# Substitutions in a minibinder against a DUF4192 family protein

The binder covered a largely nonpolar surface on a DUF4192 family protein from Tessaracoccus antarcticus, formed by helices, their adjoining loops and the C-terminal tail. All binding outcomes below were predicted from modeled complexes, and neither they nor the structures were measured.

Target sequence: MLLSRHVACDDQPGSDPTELALLLQDEELFGEVLAQLSTSSAERLRPRLAAARRVSDDTVAPNVLALLVLACWLDGEGAQQSDCLGQLESLDPCHPLMPLLVAMHHKAAPPGIWDL

Starting binder, 94 residues: MRRRRILRELLRELRRLIRLIGNPELADILDEVIDEVDEEVDYPEDEIPEETFERIASIIEDLAKIVAKNASSEEARRRYRRIVRRLREARAED

Structure prediction before any mutation:
């Protein structure tokens, strides 16, 4: 219920980036945002994840960055994708999504494969 | 080596779940990722440390959620729930 404010459409003006960053530390809520990411949702979610990244310290940032890498890939923001992946590698090279994020990046996988 | 056995069981279930994905390019990428994870489980050590177990378990759970979303079938959801249940059981035992 609380998480839905952050993944819903842009009708809600008050998405708090600090709240989103902290919610993503919960494994279930992280998984919910991961499941919501698609080529259609990334346009809305990428800016919210980017705002959350800007307010995150080094212990909070890795989960935000992992989802932001995916959102950038899905939204076609390759420069931001590469930058965020580099930040994640520096902060948490053992992040659970790292094997997937590196594989997608190295293969230059088209984002359309995600939506099937 | 209880942790290694659990992770091998979960990786087998995850591979079965991946076979339900309709897109072969995504399935191939996920199979390659799982092969890399499998190497971490297979390389000999006397025990898998708790932090390593939790990291690999988290990889499995995240991948299973992605796959279940993309397969969108009752069988995929059932297999996903089995993986999650097994992980909860393993974590509760620690």
């Amino acid at each position: 219920m609380l998480l839905s404010r952050h993944v819903a459409c842009d009708d809600q003006p008050g998405s708090d980036p600090t709240e989103l960053a902290l919610l993503l530390q919960d494994e279930e809520l992280f998984g919910e945002v991961l499941a919501q990411l698609s080529t259609s949702s990334a346009e809305r979610l990428r800016p919210r994840l980017a705002a959350a990244r800007r307010v995150s310290d080094d212990t909070v940032a890795p989960n935000v960055l992992a989802l932001l890498v995916l959102a950038c890939w899905l939204d076609g923001e390759g420069a931001q994708q590469s930058d965020c992946l580099g930040q994640l590698e520096s902060l948490d090279p053992c992040h659970p999504l790292m094997p997937l994020l590196v594989a997608m990046h190295h293969k230059a996988a088209p984002p359309g494969i995600w939506d099937l | 080596m209880r942790r290694r056995r659990i992770l091998r069981e979960l990786l087998r279930e995850l591979r079965r779940l991946i076979r339900l994905i309709g897109n072969p390019e995504l399935a191939d990428i996920l199979d390659e990722v799982i092969d890399e994870v499998d190497e971490e489980v297979d390389y000999p050590e006397d025990e898998i440390p708790e932090e390593t177990f939790e990291r690999i378990a988290s990889i499995i759970e995240d991948l299973a959620k992605i796959v279940a979303k993309n397969a969108s079938s009752e069988e995929a959801r059932r297999r996903y729930r089995r993986i999650v249940r097994r992980l909860r059981e393993a974590r509760a035992e620690d």

Binder helix 2 lay along target Pro99, Lys107 and Ile113, with binder Glu32 salt-bridged to Lys107. Helix 3 ran from target Cys94 and Pro96 across Leu34 and Ala35 to Trp114. Every substitution was made in the binder, and each mutant was compared with the current lead, initially the starting design.

## Val33→Leu

Val33, in helix 2, rested on target Pro99. The leucine mutant was predicted to bind more weakly. It reached target Leu100 as well, but binder Leu63 lost that residue and binder Leu26 lost target Ile113, suggesting that the longer side chain displaced its neighbors.

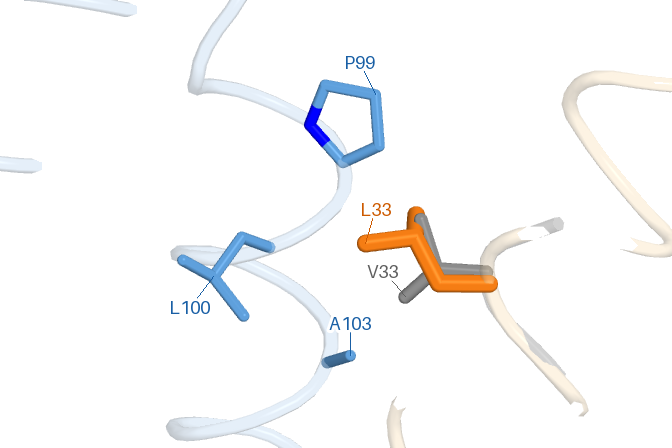
Val33→Leu near target Pro99, Leu100 and Ala103, with the old side chain gray, the new one orange and target residues blue. Each close-up shows one of several predicted models, with close polar atoms joined by dashes; a bond that most other predictions lack is treated as absent in the text.

## Ile29→His/Ser58→Tyr

Ile29 in helix 2 lay against target Lys107, and Ser58 in helix 3 against target Pro96. This mutant ranked far lower and could not be placed reliably on the target. Either ring may have crowded its site.

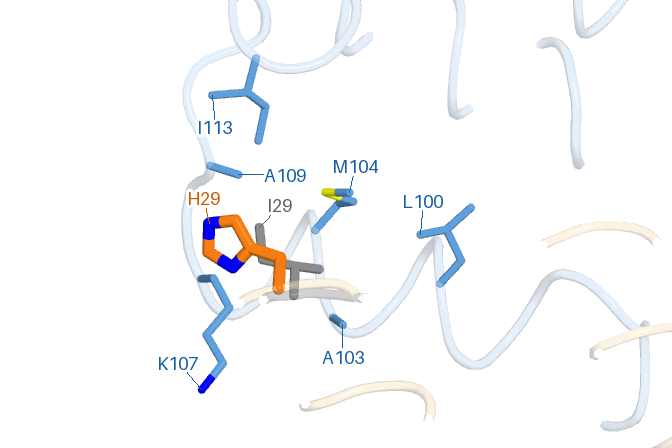
Ile29→His beside target Ala103, Met104 and Lys107.

## Leu63→Phe/Arg91→Ile

Leu63 in helix 3 touched target Leu100, while Arg91 in helix 4 had no persistent partner. The ranking hardly moved. Phenylalanine kept the Leu100 contact and isoleucine made none, so the extra bulk apparently found nothing more to cover.

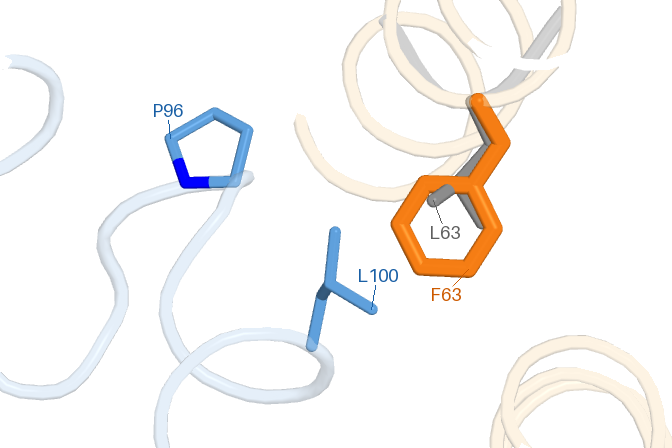
Leu63→Phe with target Pro96 and Leu100.

## Glu36→Val

Glu36, in helix 2, only grazed target Pro99. Valine was expected neither to help nor to hurt. It made no lasting contact, consistent with a peripheral position. Elsewhere, binder Asn70 gained a hydrogen bond to the target Trp114 backbone, and binder Glu61 no longer sat close to target Glu27.

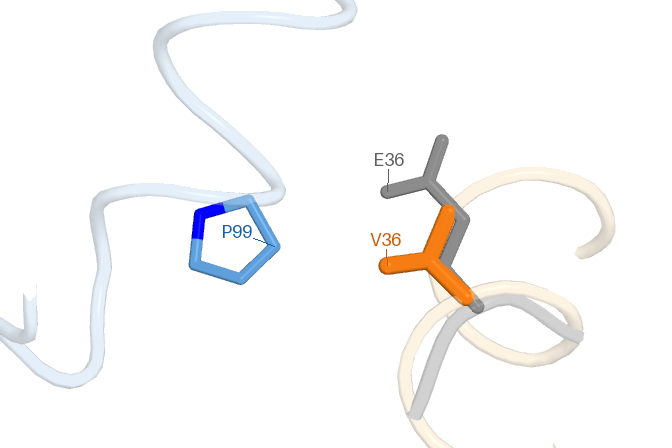
Glu36→Val near target Pro99.

## Asn70→Tyr

Asn70, in helix 3, brushed target Trp114, Asp115 and Leu116. The mutant performed about as well as the current lead in silico. Tyrosine lay against Trp114 and Leu116 and hydrogen-bonded to the Trp114 backbone, while binder Asn23 bonded to the target Ile113 backbone. Binder Leu26 lost Ile113, which may have offset these gains.

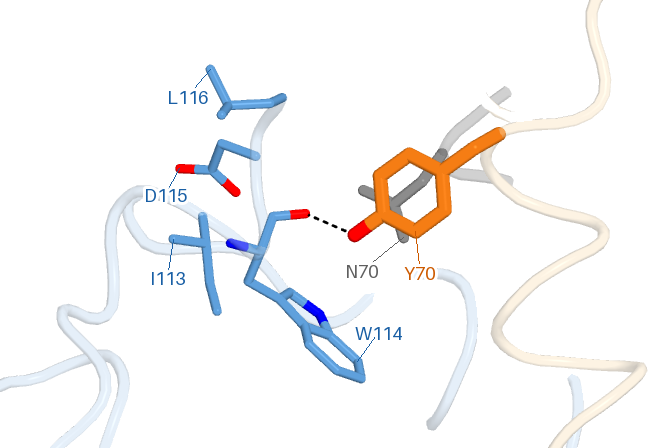
Asn70→Tyr beside target Ile113, Trp114, Asp115 and Leu116.

## Glu36→Trp/Lys69→Tyr

Glu36 skimmed target Pro99, whereas Lys69 in helix 3 rested on target Ala35 and hydrogen-bonded to the target Leu37 backbone. The pair was predicted to destabilize the complex. Tryptophan settled on Pro99 and tyrosine kept Ala35, but the backbone bond disappeared, a plausible cost of removing lysine's amine.

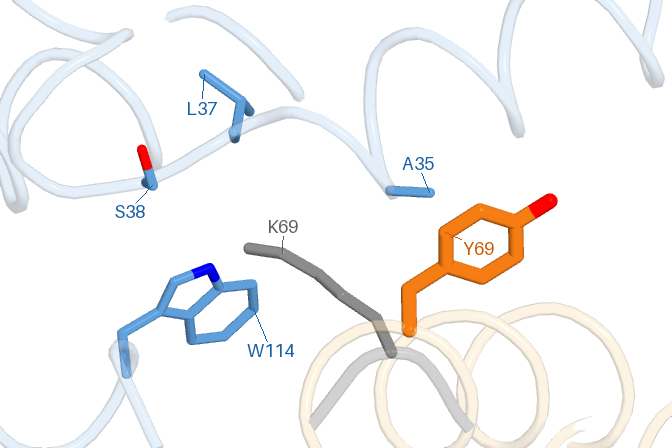
Lys69→Tyr near target Ala35, Leu37 and Ser38.

## Ile29→Tyr/Arg91→Tyr

Ile29 contacted target Lys107, and Arg91 had no regular contact. The mutant underperformed badly in silico, with no dependable binding mode. Since Arg91 had been replaced before with little effect, a ring at position 29 was the likelier cause, although it was never tested alone.

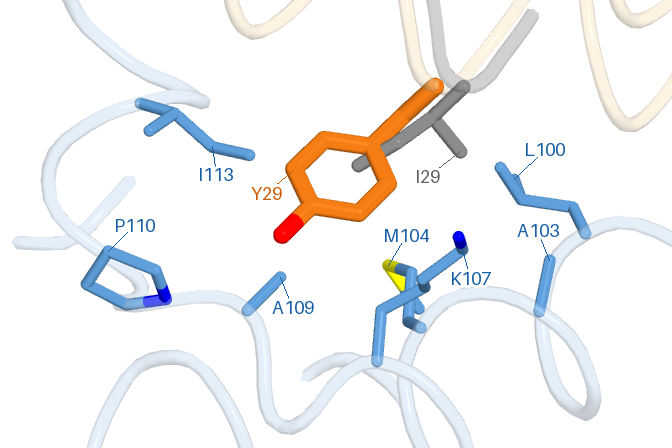
Ile29→Tyr among target Leu100, Met104, Lys107 and Ile113.

## Asn23→Trp/Val33→Ile

Asn23, in the loop before helix 2, touched target Ile113 and Leu116, and Val33 touched target Pro99. Predicted binding was much weaker, and the binder's placement became uncertain. Tryptophan may have been too large to sit beside the target's tail, though position 33 also gained bulk.

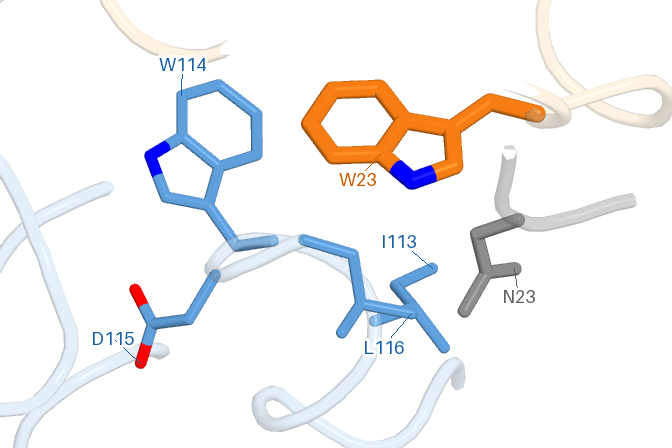
Asn23→Trp near target Ile113 and Leu116, with the mutant laid onto the earlier design's pose.

## Lys69→Ile/Asn70→Trp

Lys69 engaged target Ala35 and the Leu37 backbone, while Asn70 lightly touched the target's tail. Replacing both was expected to hurt severely, and no trustworthy complex emerged. Isoleucine cannot supply lysine's side-chain hydrogen bond, and tryptophan may have added crowding.

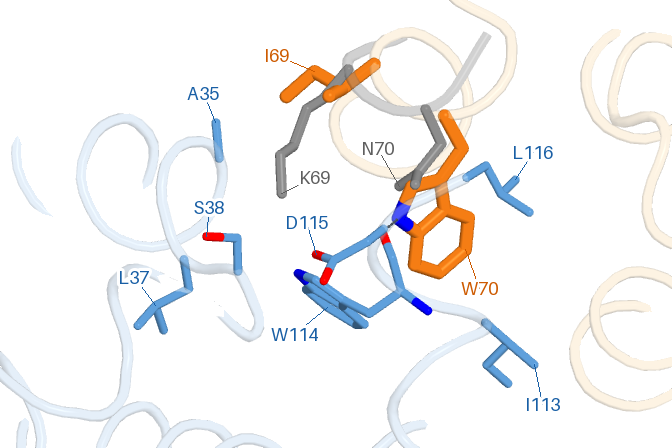
Lys69→Ile/Asn70→Trp near target Ala35, Leu37 and Trp114.

## Glu36→Asp/Arg55→Lys

Glu36 was at the fringe of target Pro99, and Arg55 in helix 3 leaned on target Cys94. The mutant ranked lower. Both charges were preserved, but aspartate made no stable contact and lysine only grazed Cys94. Arginine's broad, flat end may have covered that loop better.

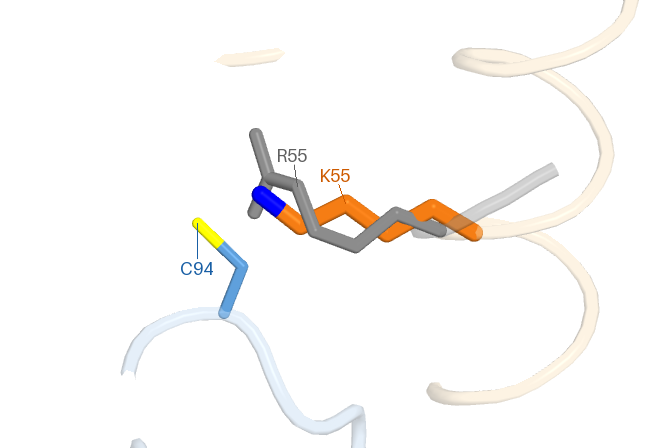
Arg55→Lys next to target Cys94.

## Asn23→Tyr/Arg91→Gln

Asn23 sat against target Ile113 and Leu116, while Arg91 lacked a consistent partner. The complex was predicted to be strongly destabilized, and its geometry was unreliable. This again suggested poor tolerance for a large ring at position 23, without isolating it.

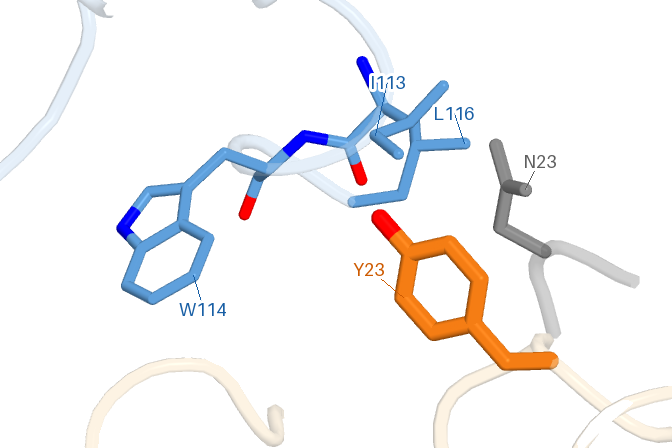
Asn23→Tyr near target Ile113, Trp114 and Leu116, with the mutant superimposed on the earlier design's pose.

## Val33→Phe/Asp62→Leu

Val33 met target Pro99, and Asp62 in helix 3 lay on target Leu34 and Leu97. Together the substitutions were predicted to weaken binding. Phenylalanine kept Pro99, leucine added target Phe30, and binder Ser58 and Asn70 gained hydrogen bonds. However, binder Arg55, Ser58 and Leu63 lost their packing on target Cys94, Pro96 and Leu100, respectively. Bulk at position 33 may again have disturbed the fit.

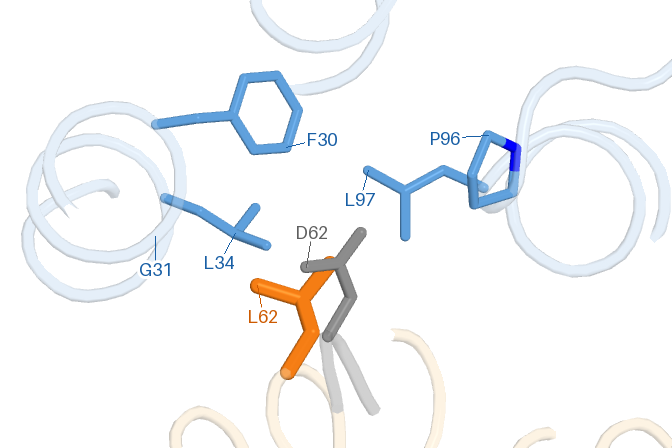
Asp62→Leu among target Phe30, Leu34 and Leu97.

## Met1→Pro/Ile59→Ala

Met1, at the N-terminus, made no sustained target contact, while Ile59 in helix 3 pressed on target Pro96. This mutant was predicted to bind far more tightly and became the current lead.

Alanine still touched Pro96, which binder Arg55 now reached too. Binder Ser58 hydrogen-bonded to target Glu27, and binder Asn70 to the target Trp114 backbone. The smaller side chain probably let helix 3 seat better, but a contribution from Pro1, which stayed off the interface, could not be excluded.

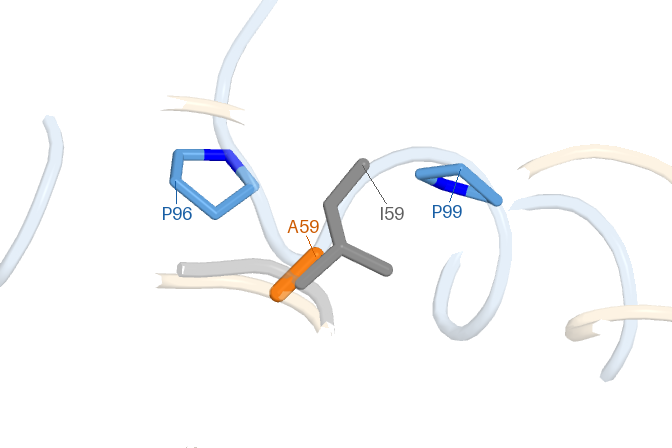
Ile59→Ala facing target Pro96 and Pro99.

## Asn23→Glu/Glu61→Phe

In the current lead, Asn23 touched target Leu116, and Glu61 in helix 3 sat near the like-charged target Glu27. The mutant ranked far lower, with no convincing docked position. Any relief of repulsion at Glu27 may have been outweighed by placing an acid near the target's acidic C-terminus.

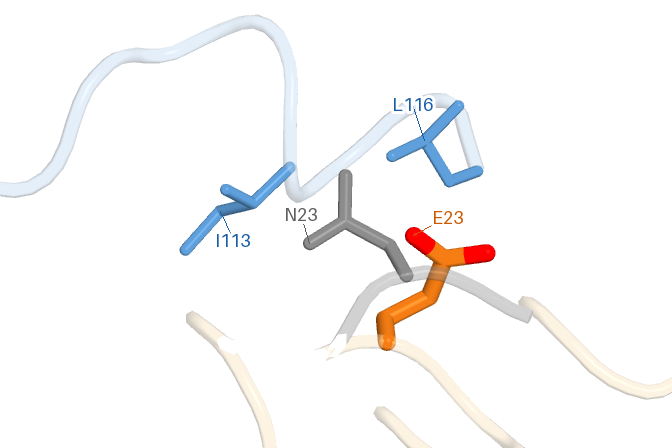
Asn23→Glu beside target Ile113 and Leu116.

## Asp62→Phe

Asp62 held a carboxylate against target Leu34 and Leu97. Phenylalanine outperformed it in silico and was carried forward. The ring kept both leucines and extended to target Glu27, Phe30, Gly31 and Pro96. It likely filled a hydrophobic hollow that had been a poor setting for a charge.

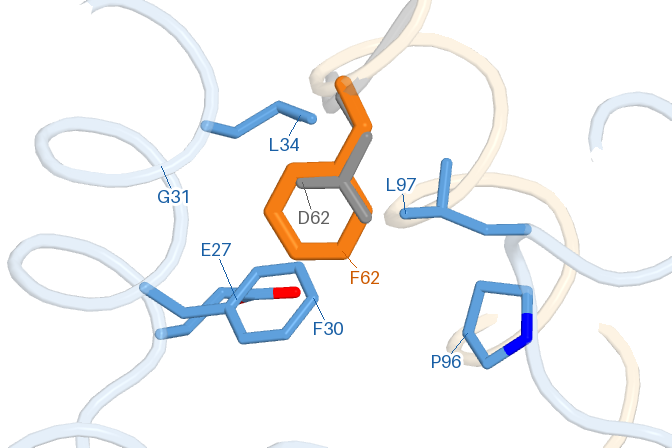
Asp62→Phe among target Glu27, Phe30, Gly31, Leu34, Pro96 and Leu97.

## Ser58→Ala/Phe62→Met

Ser58 hydrogen-bonded to target Glu27 and touched target Pro96, while Phe62 occupied the hollow beside target Phe30 and Leu34. The mutant was predicted to bind more weakly. Alanine kept Pro96 but lacked the hydroxyl for Glu27, and methionine fell short of Glu27 and target Gly31. Either loss could have been responsible.

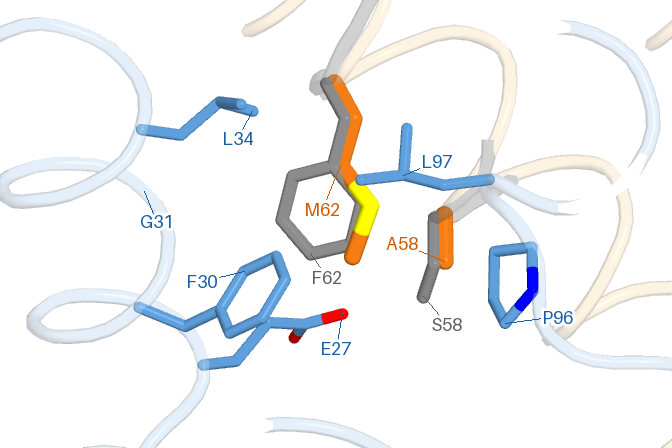
Ser58→Ala/Phe62→Met with target Glu27, Phe30, Leu34 and Pro96.

## Asn23→Glu/Glu25→Lys

Asn23 contacted target Leu116, and Glu25 in helix 2 contacted target Ile113. The change was expected to hurt greatly. The binder shifted, leaving Glu23 grazing target Ala35, Gln36 and Leu37, and Lys25 grazing target Ser38 and Thr39. Binder Phe62 lost target Glu27 and Phe30, and binder Lys65 lost target Gly31. The original residues may have helped anchor the binder at the tail.

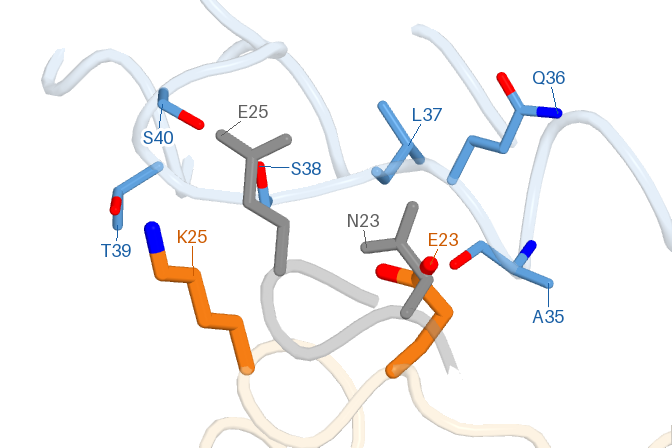
Asn23→Glu/Glu25→Lys near target Ala35 through Ser40, with the old binder laid onto the new pose.

## Glu61→His/Asn70→His

Glu61 still faced target Glu27, and Asn70 hydrogen-bonded to the target Trp114 backbone. The histidines were predicted to stabilize the complex, and this mutant became the current lead.

His61 lay against Glu27 and hydrogen-bonded to it, presumably turning repulsion into attraction. His70 kept the backbone bond and also packed against Trp114. Binder Leu26 moved from target Ile113 to Trp114, and binder Lys69 gained a bond to the target Ala35 backbone, although binder Asn23 lost target Leu116 and binder Leu63 lost target Leu100. Neither histidine was tested alone.

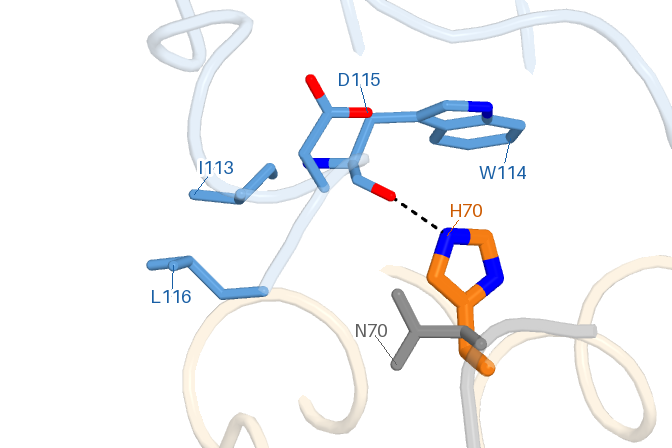
Asn70→His beside target Ile113, Trp114, Asp115 and Leu116.

## Glu51→Ser

Glu51, in helix 3, had no persistent target contact. Predicted binding was essentially unchanged, and the current lead was retained. Serine also stayed clear of the target, which probably explained the indifference.

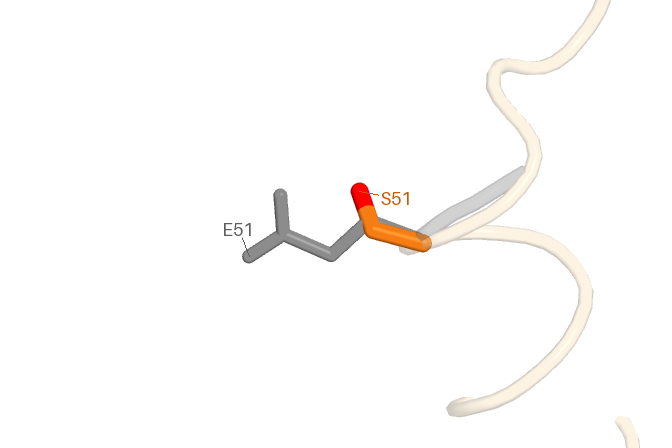
Glu51→Ser, with no target residue close enough to be drawn.

## The final design

The best design carried Met1→Pro/Ile59→Ala/Glu61→His/Asp62→Phe/Asn70→His. It ranked far higher than the starting binder, and its interface was modeled with confidence. In that model, binder Arg91 also formed a salt bridge with target Glu27.

Final sequence: PRRRRILRELLRELRRLIRLIGNPELADILDEVIDEVDEEVDYPEDEIPEETFERIASAIHFLAKIVAKHASSEEARRRYRRIVRRLREARAED

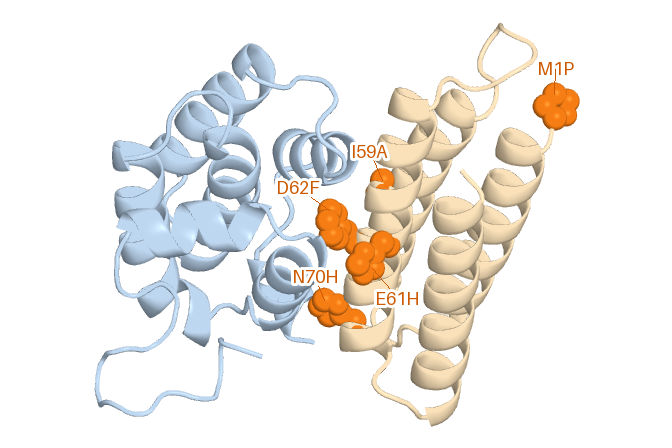
The whole final complex, with the target pale blue, the binder pale orange and side chains that differ from the start shown as orange spheres.

## What the predictions favored on this target

Helix 3 carried much of the interface. The clearest single-substitution evidence favored phenylalanine at binder position 62, against target Phe30, Leu34 and Leu97. Paired substitutions pointed to a small residue at 59 over target Pro96, hydrogen-bond donors such as Ser58 and His61 at target Glu27, and His70 at target Trp114. The best models also retained binder Arg55 on target Cys94, Ile66 on target Leu34 and Trp114, and Lys69 bonded to the target backbone.

On helix 2 and the preceding loop, the predictions favored keeping Asn23 and Glu25 at target Ile113, Ile29 and Glu32 at target Lys107, and the compact Val33 at target Pro99. They argued against an acid at 62, and probably at 61, and against enlarging Val33. Every mutant that replaced Asn23, put a ring at 29 or removed Lys69 also ranked lower, though each carried a second substitution.